The binder covered a largely helical surface of a bacterial tautomerase. Glutamates dominated this surface, interspersed with lysine and arginine, and among the charges lay a nonpolar patch of leucine, isoleucine and alanine. The binder was a helical miniprotein of 77 residues.

Target sequence: MPHLQFEINKKVSDDSKEEFVNEIRKTFSEIMDTGVDHIAISIREYDKYSLTIGRASFTDDICLMNLDIREGRTIEKRRELALAYMEIVKENFGINQKNQYITFTEHKGEDFHLVEKYLASWETGEDPLA

Starting binder sequence: HQLTYEELRRKIQRALEELARKPDTPEYRDLRRMLRVLQTMLEEAAAGLSPFEQTLAYVQRRFERVMRDRREYERNQ

The predicted pose of the binder on its target:
């Protein structure tokens, strides 16, 4: 049920986006033990000077990530995911890992909504990934 | 059965060496990537940057699954 947000300060091709998305969702599924159908991904392209991290020059490629996930995933899972996503971003978009930054935002399962899932079905504590 | 740090480190390194000789398919790229990530996590734990025993157990479990995925992929080639 995650919403995985990627912001980059360069243009990339549709083929690169498709390959990137496939790798991001597969990796999430593997690490978090969930199916792929409910993984939402956004990619936003900014002008070069519109994204920065203090260590980078304004001409450096940047990737910022906000990963909205259900609470209850361990720190080890979050560490593995973060390291894997930094590799995927580097491999697909050529962005140096030192210029990548990731934050996690955790939500209760009841705060996620798809058309086939209602709050009542999300209230049980025993559905690990609904 | 929990492996020691040195046993697990060696197994990951050997797996990376074996996979370095494989063709550049999407599946082999993914396997190599995941092993590099696990190697990094293990190194961070050894350097005191994360809880050692918890990280060691996690990396071993993940390594075993990555190697199972490798076997399944190679069986279907």
């Amino acid at each position: 049920m995650p919403h995985l947000q990627f912001e980059i300060n360069k243009k990339v091709s549709d083929d690169s986006k498709e390959e990137f998305v496939n790798e991001i969702r597969k990796t999430f599924s593997e690490i978090m033990d969930t199916g792929v159908d409910h993984i939402a991904i956004s990619i936003r392209e900014y002008d070069k000077y519109s994204l920065t991290i203090g260590r980078a020059s304004f001409t450096d490629d940047i990737c910022l990530m906000n990963l909205d996930i259900r609470e209850g995933r361990t720190i080890e899972k979050r560490r593995e995911l973060a390291l894997a996503y930094m590799e995927i971003v580097k491999e697909n978009f050529g962005i140096n890992q030192k210029n990548q930054y990731i934050t996690f935002t955790e939500h209760k399962g009841e705060d996620f909504h798809l058309v086939e899932k209602y709050l009542a079905s999300w209230e049980t504590g025993e559905d690990p990934l609904a | 059965h929990q492996l020691t740090y040195e046993e697990l480190r060696r197994k990951i390194q050997r797996a990376l060496e074996e996979l370095a000789r494989k063709p550049d398919t999407p599946e082999y790229r993914d396997l190599r990537r995941m092993l590099r990530v696990l190697q990094t996590m293990l190194e961070e734990a050894a350097a005191g940057l994360s809880p050692f025993e918890q990280t060691l157990a996690y990396v071993q479990r993940r390594f075993e699954r990555v190697m199972r995925d490798r076997r399944e992929y190679e069986r279907n080639q």

All structures were generated by a model, and all effects on binding were predicted from those structures, not measured. The binder's second helix ran across target Ile31, Leu83, Ala84 and Ile88, while its third helix lay near target Glu30, Asp33, Glu76 and Glu80. Each step edited the binder and was compared with the parent sequence, meaning the best design up to that point.

## Step 1: positions 40 and 54

Applied to the parent sequence, threonine 40 to isoleucine and glutamine 54 to arginine were together predicted to favor binding. In the second helix, Ile40 kept the threonine's contact with target Leu83 but offered it a fully nonpolar side chain. In the third helix, Gln54 had only grazed target Glu76, whereas Arg54 formed a salt bridge with it. Binder Met41 also gained contact with target Arg79, and binder Asp69 no longer sat close to the like-charged target Glu30. Both edits suited their surroundings, although their contributions could not be separated. Both were carried forward.

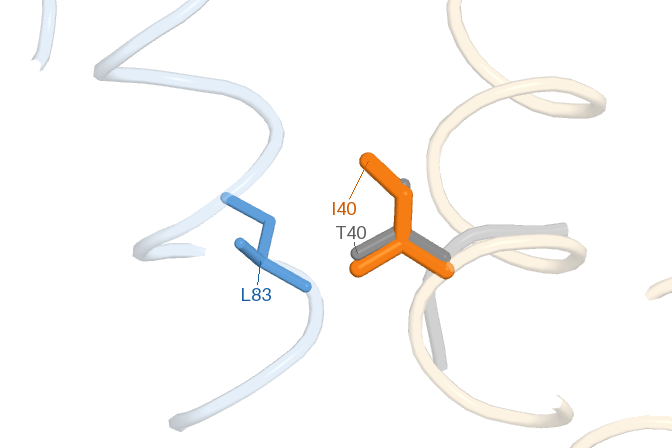
Threonine 40 to isoleucine beside target Leu83, with the old side chain in gray, the new one in orange and the target in blue. These views use one predicted model apiece and draw its polar contacts as dashes; a bond that most other predictions lack is treated as absent in the text.

## Step 2: positions 30 and 62

For the variant with aspartate 30 to tyrosine and arginine 62 to asparagine, the predicted strength of binding shrank sharply. Asp30 had formed a salt bridge with target Lys26 while lying near the like-charged target Glu30, and Arg62 had paired with target Glu80. The variant could not be placed reliably, so its contacts were unknown. Lost charge pairing or the bulk of tyrosine may have been responsible. The parent sequence was kept.

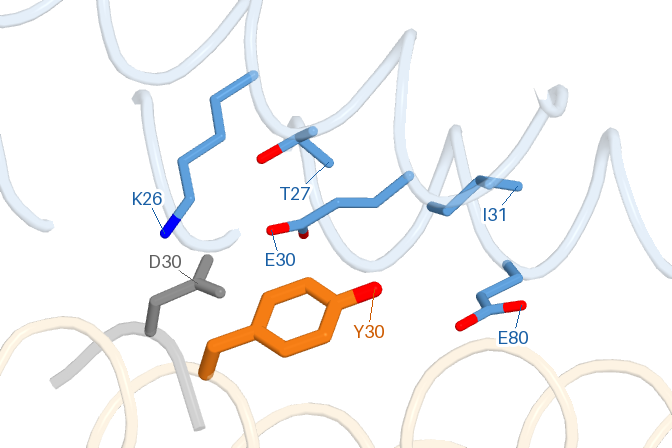
Aspartate 30 to tyrosine, overlaid on the parent's pose near target Lys26, Thr27 and Glu30.

## Step 3: positions 30 and 36

Changing aspartate 30 to glycine and arginine 36 to phenylalanine seemed to do little to predicted binding. Gly30 made no lasting contact, giving up both the attraction to target Lys26 and the repulsion from target Glu30, which may have roughly cancelled. On the second helix, Phe36 rested against target Glu87 where the arginine had formed a salt bridge. Neither edit was retained.

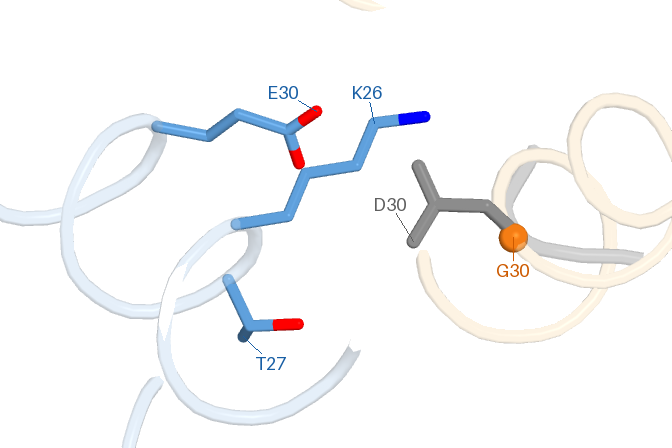
Aspartate 30 to glycine near target Lys26, Thr27 and Glu30.

## Step 4: positions 54 and 58

Introduced together, arginine 54 to glutamine and tyrosine 58 to valine strongly disfavored binding in the model. Arg54 had paired with target Glu76, and Tyr58 had lain against target Glu76, Lys77 and Glu80, hydrogen-bonding to the last. No dependable arrangement emerged for the variant. Glutamine lacks the charge and valine lacks both the reach and the hydroxyl, so the third helix probably lost much of its hold. The edits were dropped.

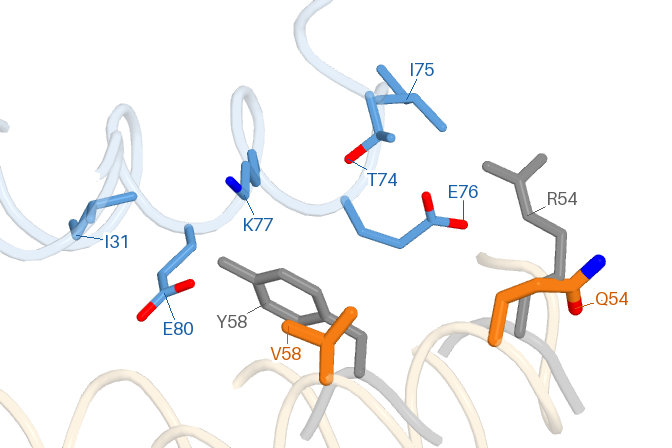
Tyrosine 58 to valine and arginine 54 to glutamine near target Glu76, Lys77 and Glu80.

## Step 5: positions 33 and 65

With arginine 33 to histidine and arginine 65 to lysine, the computed strength of binding fell steeply. Arg33 had linked target Glu23 and Glu91 through salt bridges while lying against target Glu87 and Ile88. Arg65 had paired with Asp33 in a target loop. The variant's position was too uncertain to assign contacts. A shorter, mostly neutral histidine would be unlikely to span those glutamates, and lysine has fewer hydrogen-bond donors than arginine. The parent sequence stood.

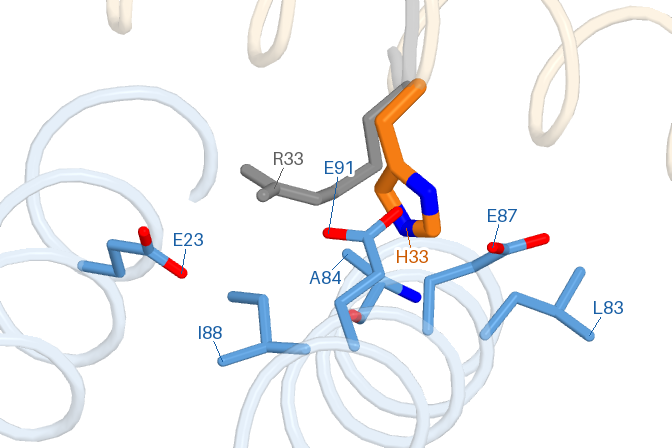
Arginine 33 to histidine, overlaid on the parent's pose near target Glu23, Glu87, Ile88 and Glu91.

## Step 6: positions 37 and 41

The change of valine 37 to leucine and methionine 41 to histidine appeared to hurt predicted binding badly. In the middle of the interface, Val37 had nestled against target Glu80, Leu83 and Ala84, and Met41 had stretched along target Glu76, Arg79 and Glu80. The model did not settle on a placement for the variant. Leucine may have crowded the site, or a rigid, polar ring may have fitted less well than flexible methionine. Neither was kept.

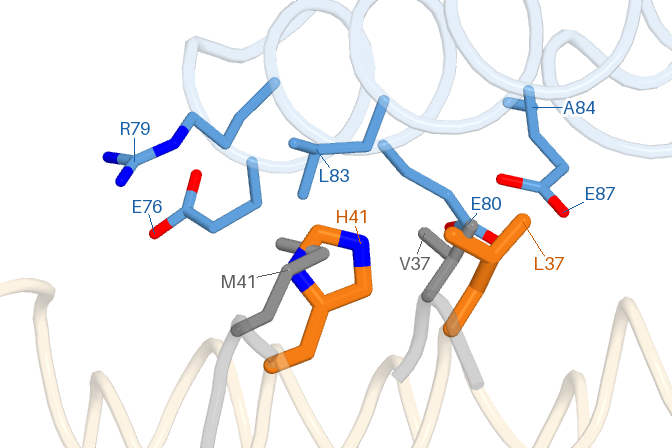
Methionine 41 to histidine and valine 37 to leucine near target Glu76, Arg79, Glu80, Leu83 and Ala84.

## Step 7: positions 54 and 62

When applied to the parent sequence, arginine 54 to glutamine and arginine 62 to valine were predicted to disfavor binding heavily. The arginines had formed salt bridges with target Glu76 and Glu80, respectively, and the variant yielded no trustworthy complex. Removing both charges plausibly left the third helix a poor match for this acidic stretch. The variant was set aside.

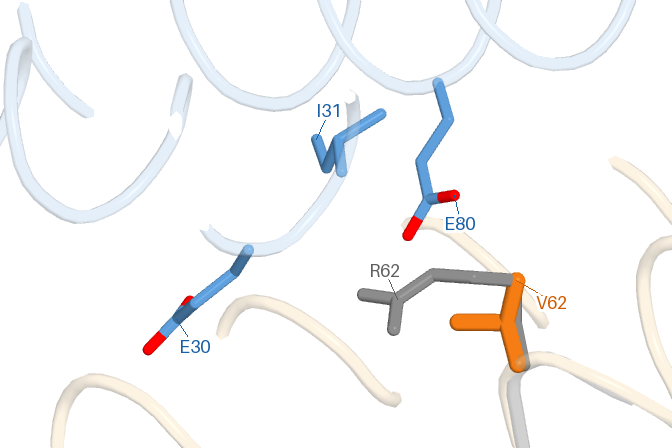
Arginine 62 to valine, overlaid on the parent's pose near target Glu30, Ile31 and Glu80.

## Step 8: positions 54 and 62

For the variant with arginine 54 to tyrosine and arginine 62 to threonine, modelled binding strength dropped greatly. Again the placement was uncertain. Both new side chains could donate hydrogen bonds, but neither could replace the ionic pairing with target Glu76 or Glu80. Together with step 7, this suggested that the third helix needed positive charge here, without showing which arginine mattered more. The parent sequence was unchanged.

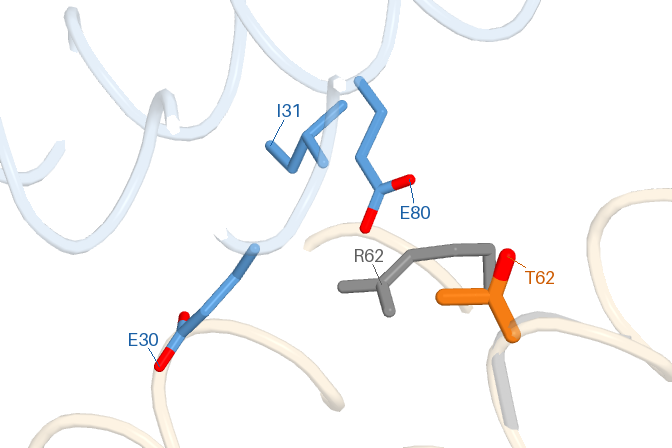
Arginine 62 to threonine, overlaid on the parent's pose near target Glu30, Ile31 and Glu80.

## Step 9: position 30

The aspartate 30 to histidine change seemed to help predicted binding. His30 lay against target Lys26 and hydrogen-bonded to target Glu30, replacing a repulsion with a favorable contact. The aspartate's salt bridge was lost, but binder Glu27 now paired with target Lys26 instead. Binder Met34 also reached target Thr27, and binder Arg62 reached target Glu30. Histidine probably suited this spot because it could sit between opposite charges without repelling either. The edit was carried forward.

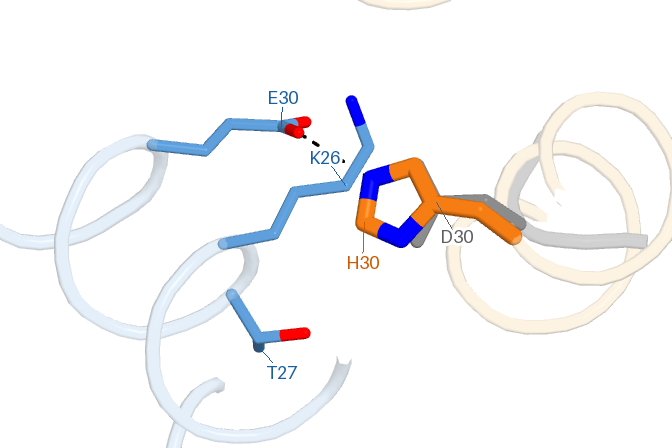
Aspartate 30 to histidine near target Lys26, Thr27 and Glu30.

## Step 10: positions 58 and 65

On the new parent sequence, tyrosine 58 to glutamate and arginine 65 to lysine markedly disfavored binding in the prediction. Glu58 still touched target Glu76, but it lost the contact with target Lys77 and set a negative charge beside target Glu80, the tyrosine's former hydrogen-bond partner. Lys65 kept neither the arginine's salt bridge with target Asp33 nor its hydrogen bond to the backbone of target Glu30. Binder Met41 also parted from target Arg79, and binder Arg62 from target Glu30. Either edit could have loosened the interface, and both were discarded.

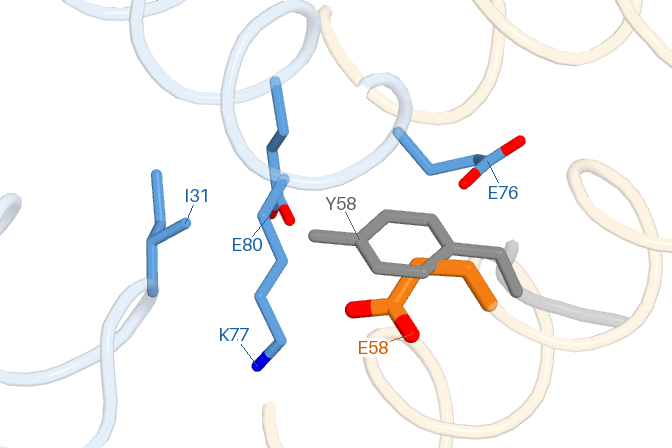
Tyrosine 58 to glutamate near target Glu76, Lys77 and Glu80.

## Step 11: positions 15 and 53

For the variant with alanine 15 to glycine and glutamate 53 to aspartate, the predicted strength of binding persisted at about the same level. These positions, in the first and third helices, had no regular contact with the target before or after, which probably explained the tolerance. The edits were not adopted.

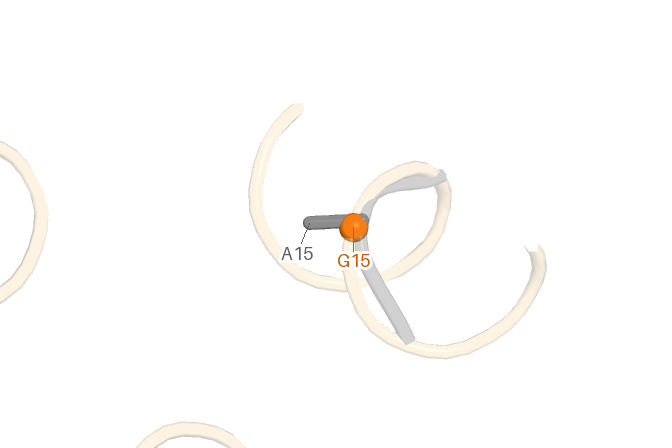
Alanine 15 to glycine, with no target residue near enough to draw.

## Step 12: position 15

On its own, the alanine 15 to glycine change seemed to do almost nothing to computed binding. The position again stayed clear of the target. This implied that the result of step 11 had not concealed large opposing effects. The parent sequence was retained.

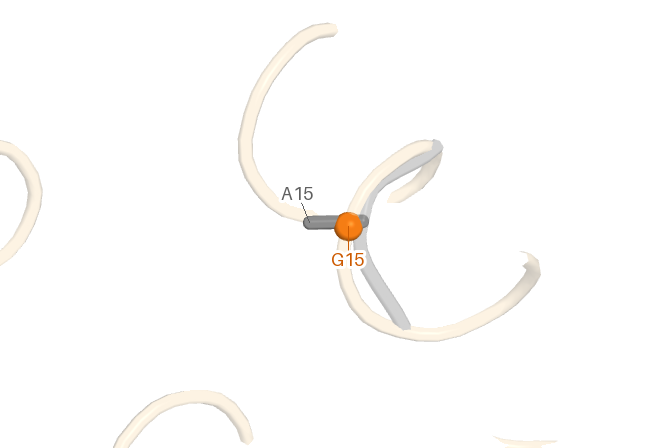
Alanine 15 to glycine, shown without target residues because none lay nearby.

## Step 13: positions 11 and 46

Applied jointly, lysine 11 to alanine and alanine 46 to glycine were predicted to disfavor binding severely. Neither position, in the first and second helices respectively, engaged the target before or after. Yet binder Arg29 lost its salt bridge with target Glu19, binder Arg36 lost its bridge with target Glu91, and binder Met34 left target Thr27. Contacts at the edited sites did not explain this, though an indirect effect on the binder's helices was possible. The edits were not kept.

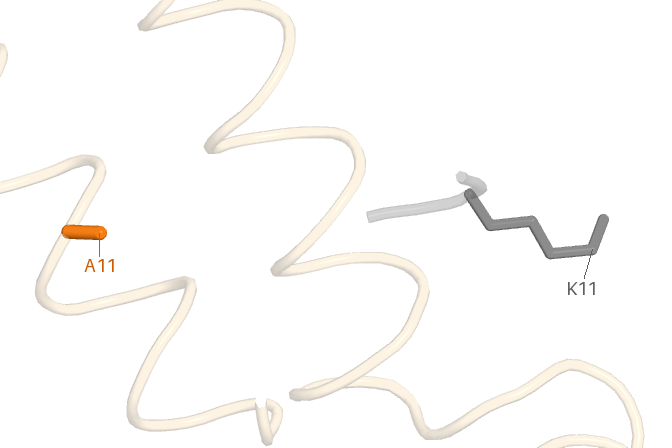
Lysine 11 to alanine, with the parent binder overlaid on the new pose and no target residue near enough to draw.

## Step 14: positions 38 and 62

With leucine 38 to lysine and arginine 62 to methionine, the expected strength of binding held roughly steady. Met62 only brushed target Glu30, Ile31 and Glu80, giving up the arginine's salt bridges with the glutamates. From the second helix, however, Lys38 formed a salt bridge with target Glu80, which the leucine had hardly reached. The lysine may have compensated by supplying charge from another direction, or methionine may simply have been tolerated better than the shorter residues tried earlier. The parent sequence remained in place.

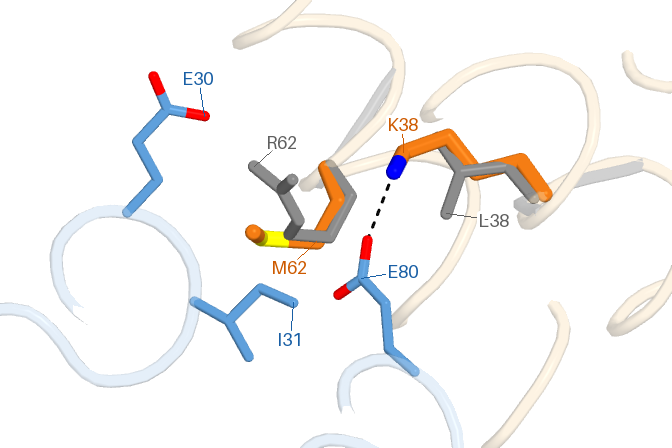
Arginine 62 to methionine and leucine 38 to lysine near target Glu30, Ile31 and Glu80.

## Step 15: positions 37 and 44

Changing valine 37 to glutamate and glutamate 44 to asparagine appeared to hurt modelled binding greatly. Val37 had sat against target Glu80, Leu83 and Ala84, and Glu44 had paired with target Arg79. No credible placement was found for the variant. Glu37 would bring a charge onto a nonpolar patch flanked by acids, and Asn44 could not form the salt bridge, so either may have contributed. Both edits were dropped.

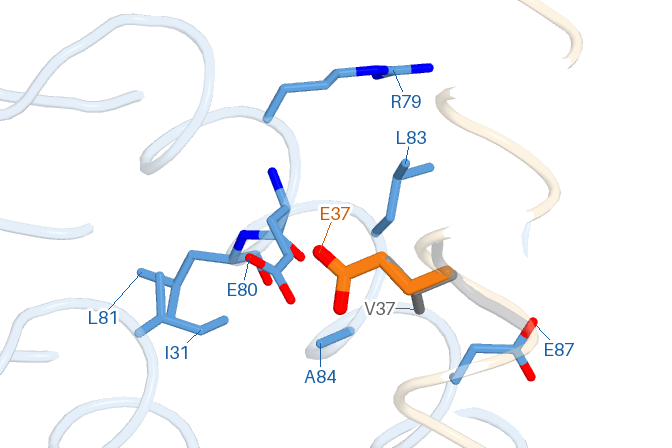
Valine 37 to glutamate, overlaid on the parent's pose near target Glu80, Leu83, Ala84 and Glu87.

## Step 16: position 30

Applied to the parent sequence, histidine 30 to valine strongly disfavored predicted binding. Val30 made only glancing contact with target Lys26 and could not hydrogen-bond to target Glu30. Binder Glu27 lost its salt bridge with target Lys26, and binder Met34 lost touch with target Thr27. Both contacts had arrived with the histidine, which suggested that it supported its neighbors as well as making contacts of its own. His30 was kept.

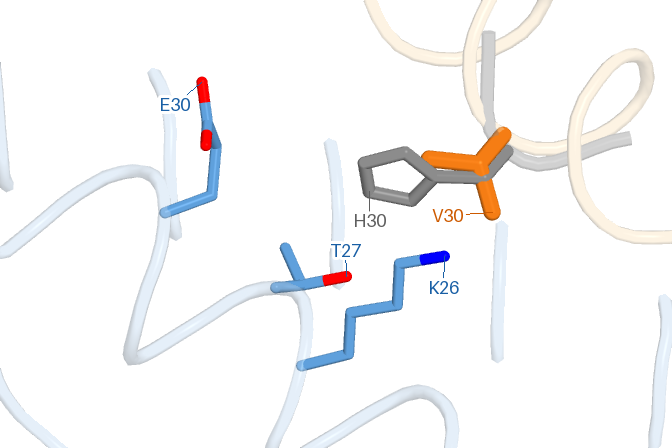
Histidine 30 to valine near target Lys26, Thr27 and Glu30.

## The resulting design

The best design was that of step 9, which carried threonine 40 to isoleucine, glutamine 54 to arginine and aspartate 30 to histidine. It was predicted to bind better than the starting design, and its interface was modelled with confidence.

Final binder sequence: HQLTYEELRRKIQRALEELARKPDTPEYRHLRRMLRVLQIMLEEAAAGLSPFERTLAYVQRRFERVMRDRREYERNQ

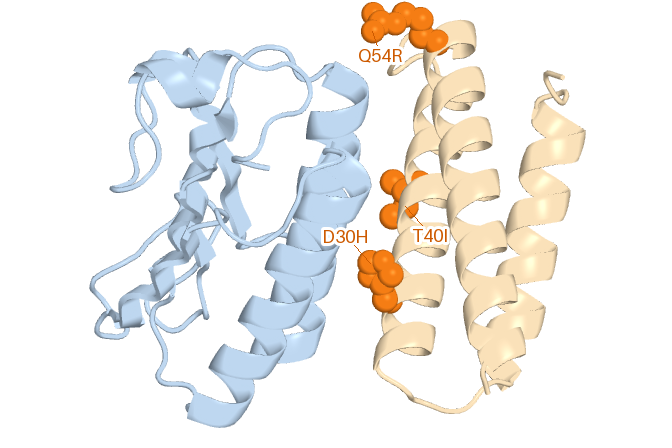
The final complex, with the target in pale blue, the binder in pale orange and the side chains that differ from the start as orange spheres.

## What the predictions favored

The predictions favored a nonpolar center surrounded by charges complementary to the target's. On the binder's second helix, Met34, compact Val37 and Ile40 covered the patch around target Ile31, Leu83 and Ala84, with flexible Met41 alongside. Arg33 spanned target Glu23 and Glu91, and Glu44 met target Arg79. At binder position 30, between target Lys26 and Glu30, histidine was preferred to aspartate or valine, apparently because it could contact the lysine and hydrogen-bond to the glutamate.

On the third helix, the favored design placed Arg54 against target Glu76, the ring and hydroxyl of Tyr58 against target Glu80, and Arg65 against target Asp33. A positive partner for target Glu80 also seemed useful, whether binder Arg62 or possibly Lys38. Binder Arg36 appeared more replaceable.

The predictions argued against acids at binder positions 37 and 58, extra bulk at 37, shorter residues in place of Arg33 or Arg65, and stripping positive charge from the third helix without replacement. These cautions came from paired edits, so they were less certain than the preference for His30. Positions away from the interface were not always safe to change, since one such pair of edits sharply weakened predicted binding.